Mutating a nanobody against an actinomycete helix-turn-helix domain protein

The starting design was a nanobody resting mainly against the helices of its target, a helix-turn-helix domain protein from Actinomycetes. Every structure and outcome here is a computed prediction, untested by experiment.

Target sequence: MDTRITPAVVPERHLYRIPEAIRLLSMSRSVIYEQIRAGRLATVKQGRTRLVPAIAINQYVELLMSESGGSYGEAA

Starting nanobody sequence: QVQLVESGGGLVQAGGSLRLSCAASGYVDSIKLYGWFRQAPGKEREGVAAMLTAYEYPLYADSVKGRFTISRDKGKNTVYLQMDSLKPEDTATYYCAADLSGGSSGRFFHWGQGTQVTVSS

This is the structural model for those sequences.
């Protein structure tokens, strides 16, 4: 008997549009573009449309967690 | 204001399992990202698992993929880390963390006090 421990069925979506990535990452449009410009959030272009691959979401959160291991991670 | 309290740590034999809990209280609706971190003596604190709350989107460090599972009970404002197939190298103090700012700082803002996990061979 298999145990269906299915994380939310987001893995069937390989690419996110910017509004979807904004919602998923809970950040503003200006902030997400700052992160893209800084090279922290990877994107691909499909024609004129900028898309965020699922792996880029994962790598971005891993980056945030790596940075949180630094100087401040505690509430004042 | 948000408070995080970890529990569920303990001593377990290699190959065993533990479930950690992180009970959140205060302004919990403002939490956008939960993280589990661990720190072993003499090592830097490292991320283990995370959950973006918008779609309860889970993420895992490569070292724990397939062994650890993050989950959430919204009704109890509690995040869990199910740890299976434990190894001695998983021995560490485990911390729950929450980011309320939605990435404006890019850093976890609030931390729990930690719970010890010890895996014996």
């Amino acid at each position: 008997m298999d145990t269906r421990i299915t994380p939310a069925v987001v893995p069937e979506r390989h690419l996110y549009r910017i509004p979807e990535a904004i919602r998923l990452l809970s950040m503003s449009r200006s902030v997400i573009y700052e992160q893209i410009r800084a090279g922290r959030l990877a994107t691909v272009k499909q024609g004129r449309t900028r898309l965020v691959p699922a792996i880029a979401i994962n790598q971005y959160v891993e980056l945030l967690m790596s940075e949180s291991g630094g100087s401040y991670g505690e509430a004042a | 204001q948000v408070q995080l309290v970890e529990s569920g740590g303990g001593l377990v034999q290699a190959g065993g399992s533990l479930r950690l809990s992180c009970a959140a209280s205060g302004y919990v609706d403002s939490i956008k990202l939960y993280g589990w971190f661990r720190q072993a003596p003499g090592k830097e604190r490292e991320g283990v698992a995370a959950m973006l709350t918008a779609y309860e989107y889970p993420l895992y460090a490569d070292s724990v993929k397939g062994r650890f599972t993050i989950s959430r009970d919204k009704g109890k404002n509690t995040v869990y880390l199910q740890m299976d197939s434990l190894k001695p190298e998983d021995t560490a103090t485990y911390y729950c963390a929450a980011d309320l700012s939605g990435g404006s700082s890019g850093r976890f803002f609030h931390w729990g006090q930690g719970t010890q996990v010890t895996v014996s061979s």

Numbering runs sequentially along each chain, not by an antibody scheme. The binder's CDR2 covered target L24, L25, I57, N58 and V61, while in CDR1, K32 lay on target S26 and L33 on target V61. Framework F37 and CDR3 residue F108 met target M65 and S68. This design was the first running best, and mutations always refer to the binder.

The G102L variant was predicted to bind the target better. In CDR3, glycine had only grazed target L25, S26 and M27, whereas leucine packed against L25 and L64, probably burying exposed hydrophobic surface. The pose shifted and binder F37 left target S68, but G102L became the running best.

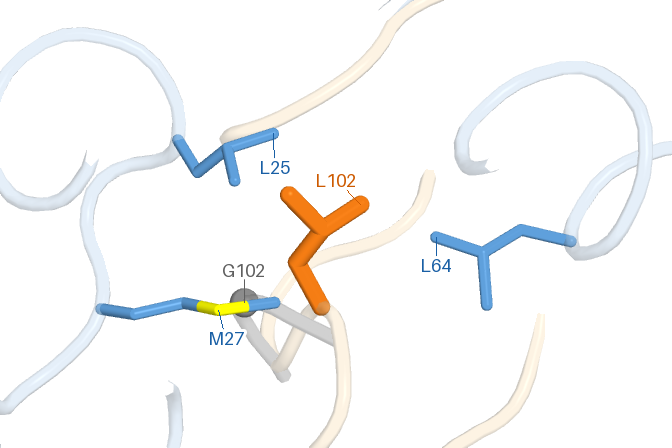
G102L near target L25, M27 and L64, with the old binder laid onto the new pose, the old side chain gray, the new one orange and target residues blue. In every panel, a dashed line is a polar contact in that particular model; the discussion ignores those that don't recur across predictions.

Predicted affinity following K32I+P58T+G103D decreased relative to the running best. I32 still touched target S26 but could not keep lysine's hydrogen bond to its backbone. D103, in CDR3, lost glycine's backbone hydrogen bond to target Q35, and CDR2 position 58 made no lasting contact either way. Either missing bond could explain the drop.

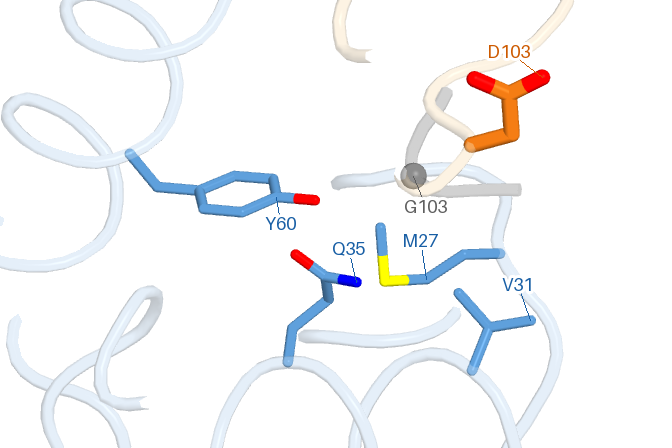
G103D with target M27, V31, Q35 and Y60.

The short version for Y57W+P58T+D99I was likely better binding. In CDR2, tryptophan kept tyrosine's contacts with target L24 and I57 and its hydrogen bond to N58, and added V10, Y16 and A54. In CDR3, I99 reached target L64 where aspartate had been idle, while T58 stayed out of contact. Both added hydrophobic surfaces plausibly helped. The pose moved, giving binder S104 a hydrogen bond to target E34 but taking binder L102 off L64. All three mutations were carried forward.

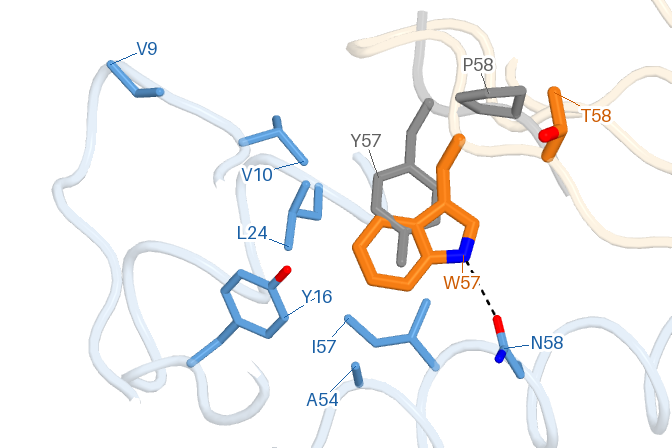
Y57W and P58T with target V9, V10, Y16, L24, A54, I57 and N58.

Once V28T+L33I+S105P was in the sequence, predicted affinity was much lower. L33 had lain against target V61 and L64, but isoleucine, which branches closer to the backbone, held neither. CDR1 position 28 remained unengaged, and P105 in CDR3 only brushed target V31. As the pose shifted, binder G103 and S104 lost hydrogen bonds to target Y60 and E34, so the proline may also have disturbed its loop.

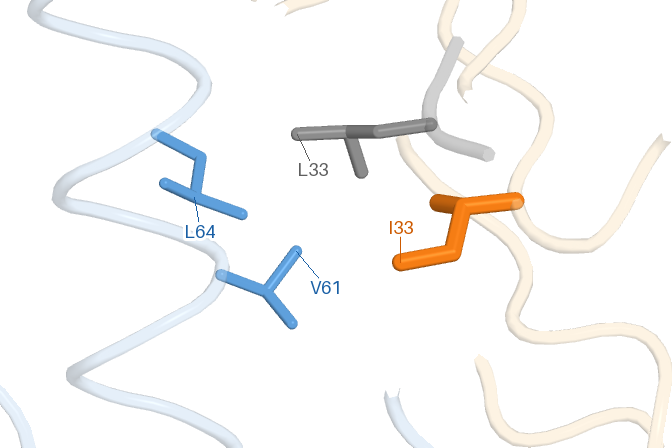
L33I with target V61 and L64.

The L52I+L102M+F109N variant was modelled as binding better. Flexible methionine kept leucine's contacts with target L25 and M27 and also reached L64, a possible source of the gain. In CDR2, I52 held target V61 but released L25, and N109 in CDR3 gave up a marginal contact. In the adjusted pose, binder F108 gained L64 as binder L33 lost it. This design became the running best.

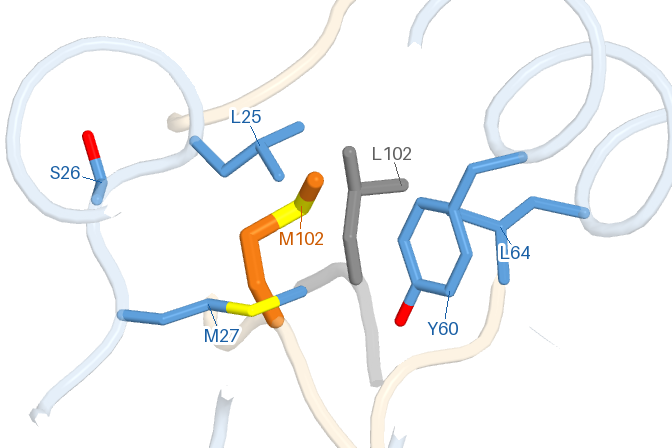
L102M with target L25, S26, M27, Y60 and L64.

Computed affinity following L59S+M102Q+R107Y fell sharply. In CDR2, L59 had covered target N58, V61 and E62, and serine traded these for hydrogen bonds to Y72. Q102, similar in size to methionine but polar, lost target L25, M27 and L64. Y107 in CDR3 settled against target E67, but the new contacts apparently could not replace the lost hydrophobic packing.

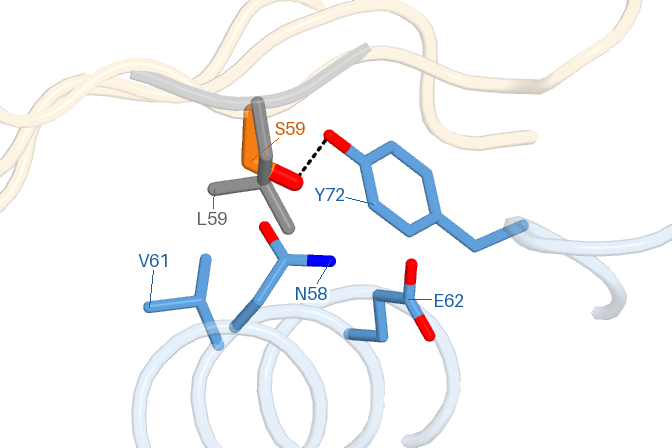
L59S with target N58, V61, E62 and Y72, the old binder laid onto the new pose.

For M102S, the short version was likely much worse binding. Small, polar serine kept none of methionine's contacts with target L25, M27 and L64, the pose shifted, and binder L59 slipped off target E62. This mutation came alone, so it was good evidence that position 102 needed a sizeable nonpolar side chain.

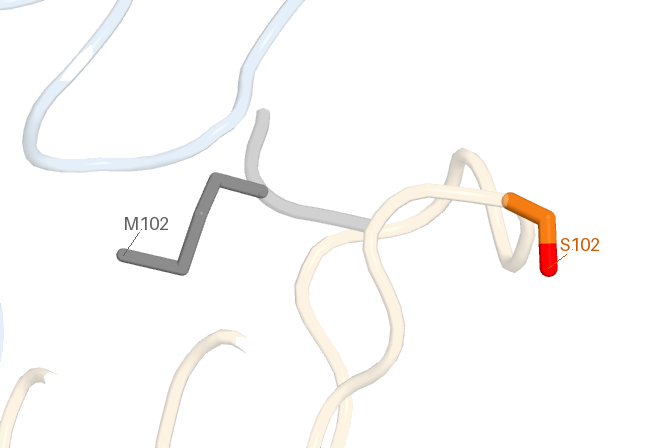
M102S, the old binder laid onto the new pose, with no target residue close enough to draw.

With W57M+T58Q+F108Y in the sequence, expected affinity was far lower. Methionine retained only target L24 from tryptophan's broad footprint and lost the hydrogen bond to N58. Y108 kept target M65 and S68 and made a backbone hydrogen bond to S68, but left L64. Q58 had no stable contact. Losing the large ring at 57 seemed the likeliest cause, though it was not tested alone.

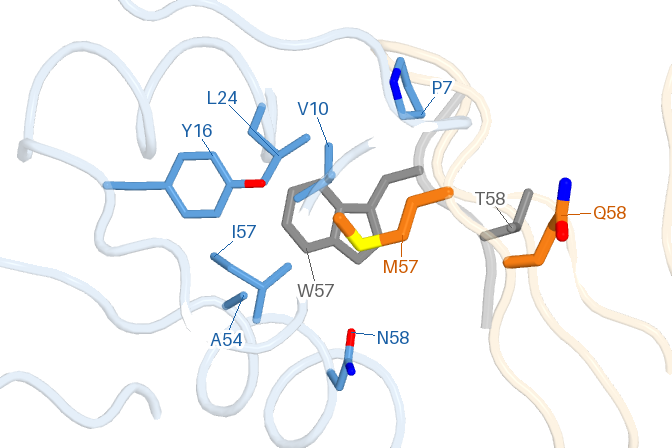
W57M and T58Q with target P7, V10, Y16, L24, A54, I57 and N58.

The I52W+I99Y variant was predicted to bind far worse. The isoleucines had rested on target V61 and L64 respectively, and with aromatics in their places no reliable pose emerged. The rings may have been too bulky, but there were no trustworthy contacts to show it.

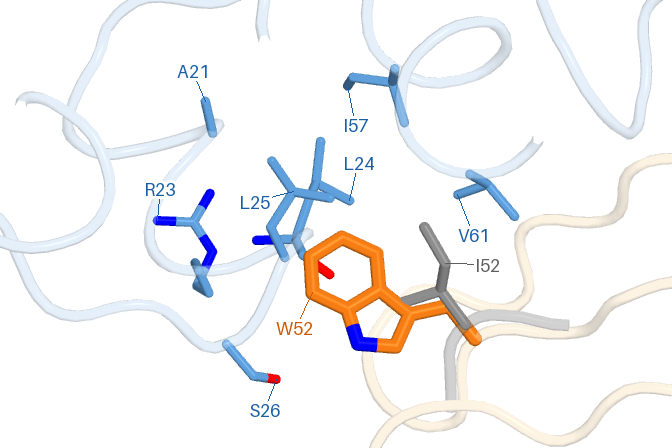
I52W laid onto the earlier design's pose, with target A21, R23, L24, L25, S26, I57 and V61.

Modelled affinity following K32F+I99L decreased greatly against the running best. F32 added target L25 to lysine's contact with S26, but L99 scarcely reached target L64, where isoleucine had packed. The pose shifted, and binder M102 and F108 also left L64. Uncovering that leucine probably outweighed the gains, which included new hydrogen bonds to target S68 and S71.

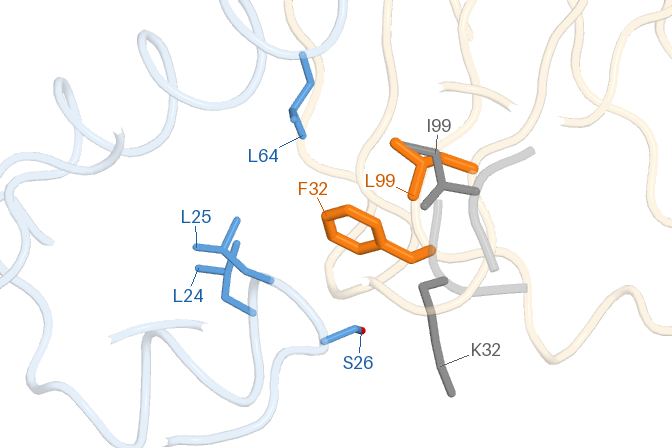
K32F and I99L with target L24, L25, S26 and L64.

In short, L33N+G35T likely meant much worse binding. Polar N33 barely met target V61, which leucine had covered. T35, also in CDR1, packed on target M65, which glycine had only skimmed, but binder A50 lost that same residue. Binder I99 and M102 also came off target L64 and M27 respectively, suggesting that the mutations unsettled neighbouring packing.

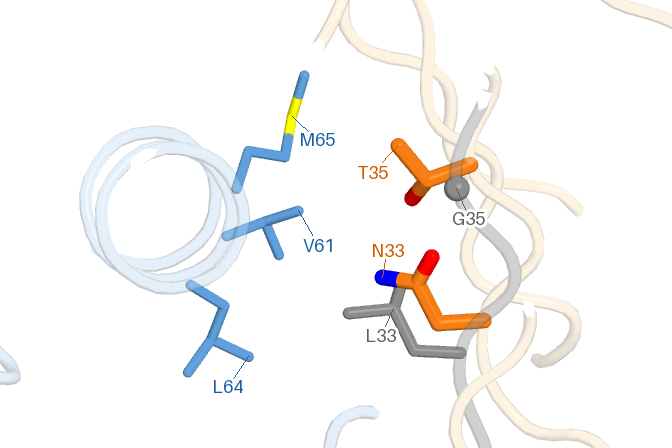
L33N and G35T with target V61, L64 and M65.

Once K32V+W57R+S104G was in place, predicted affinity was far lower. Arginine preserved the hydrogen bond to target N58 but none of tryptophan's packing, suggesting that the bond alone was insufficient. G104 lacked the hydroxyl with which serine could bond to target E34. V32 kept target S26 and gained L25, while binder M102 lost L25 and L64.

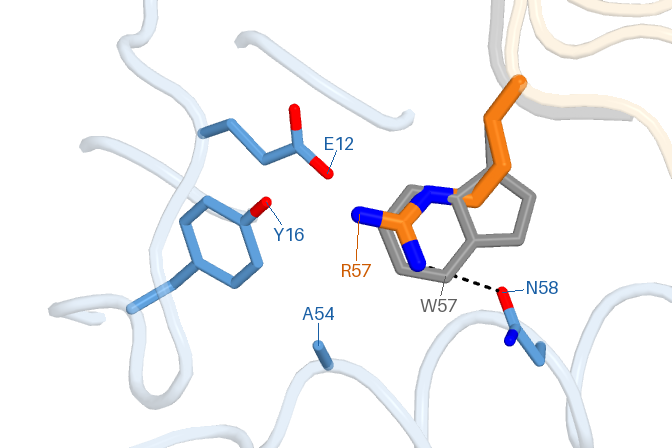
W57R with target E12, Y16, A54 and N58, the old binder laid onto the new pose.

The Y55A+G106P variant was expected to bind better. In CDR2, alanine still touched target L24, so tyrosine's ring appeared dispensable. In CDR3, proline packed against target L64, which glycine had hardly reached, and may have stiffened the loop. Binder S104 gained a backbone hydrogen bond to target Q35, and binder M102 moved from L25 and L64 toward S26. Both mutations joined the running best.

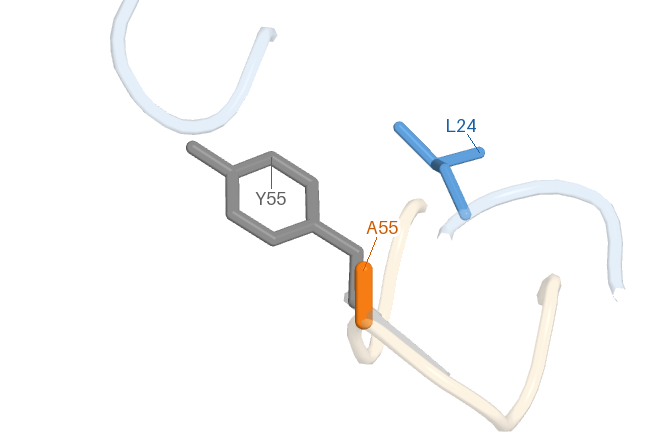
Y55A with target L24.

Computed affinity following A50H dropped steeply. This CDR2 alanine had touched target M65, and histidine added V61 and Y72, with a hydrogen bond to Y72. The only contact lost was between binder F108 and target L64, so the contacts explained the size of the drop poorly. A polar ring may have been costly to bury in this tight, hydrophobic spot.

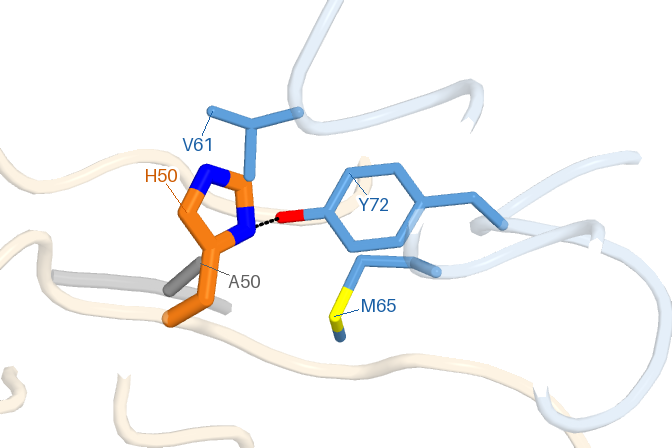
A50H with target V61, M65 and Y72.

The short version for L33Y+A55D+F108L was likely far worse binding. The original residues had covered target V61, L24 and the L64, M65 and S68 stretch respectively, and the variant gave no dependable pose. Crowding at 33, a charge beside target L24 or the missing ring at 108 could each have contributed.

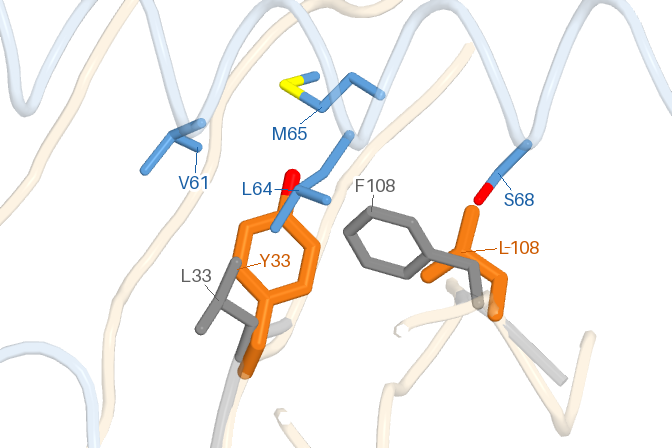
F108L and L33Y with target V61, L64, M65 and S68.

With K32I+E56D in the sequence, predicted affinity was about unchanged. I32 kept lysine's contact with target S26 and added M27, while CDR2 position 56 stayed unengaged. The pose shifted, and gains such as binder P106 on target M27 seemed to offset binder M102 leaving S26 and M27 and binder S104 losing its bond to E34. The running best stayed as it was.

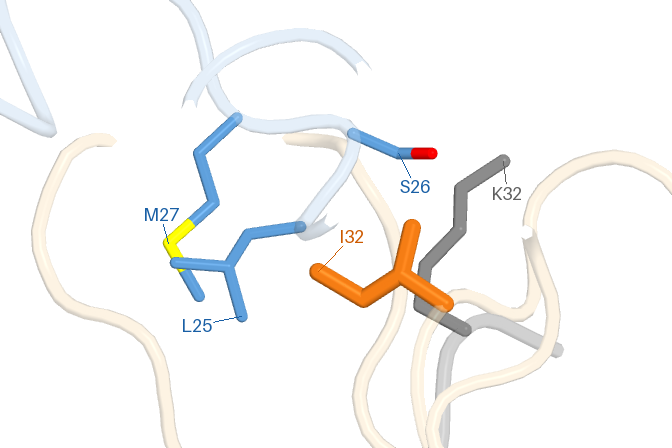
K32I with target L25, S26 and M27.

The best design overall carried L52I+Y55A+Y57W+P58T+D99I+G102M+G106P+F109N. It was predicted to bind far better than the start, with a confidently modelled interface.

Final sequence: QVQLVESGGGLVQAGGSLRLSCAASGYVDSIKLYGWFRQAPGKEREGVAAMITAAEWTLYADSVKGRFTISRDKGKNTVYLQMDSLKPEDTATYYCAAILSMGSSPRFNHWGQGTQVTVSS

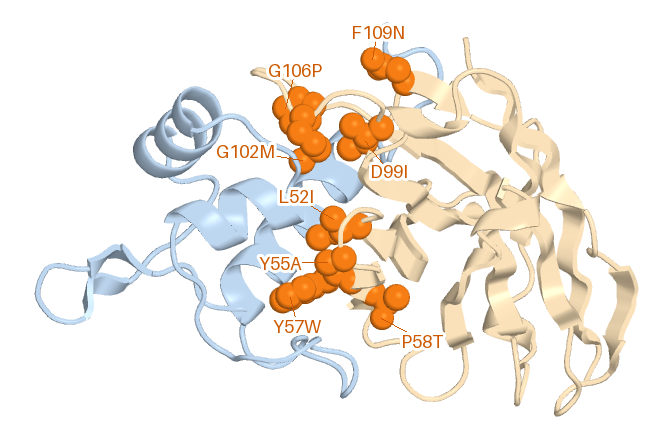
The whole final complex, with the target pale blue, the binder pale orange and side chains that differ from the start as orange spheres.

For this target, the predictions favored close-fitting hydrophobic cover of its helices. They favored tryptophan at binder 57, spanning target Y16, L24, A54 and I57 while hydrogen bonding to N58, and methionine or leucine at binder 102, near target L25 to M27. Target V61 was best served by binder L33, I52 and L59, and target L64 and M65 by binder I99, P106 and F108, with a small alanine at 50. Around this core, binder S104 bonded to target E34 and Q35, binder R45 to the backbone of target S68 and G70, and binder R107 formed a salt bridge with target E74.

The predictions argued most directly against a small polar residue at binder 102 and histidine at 50. Less certainly, since those mutations came in groups, they disfavored replacing binder L33, W57, L59 or F108, or putting aromatics at 52 and 99. Alanine sufficed at binder 55, and 32 and 56 tolerated some change. Extra contacts or hydrogen bonds generally did not improve predicted binding when the hydrophobic packing suffered.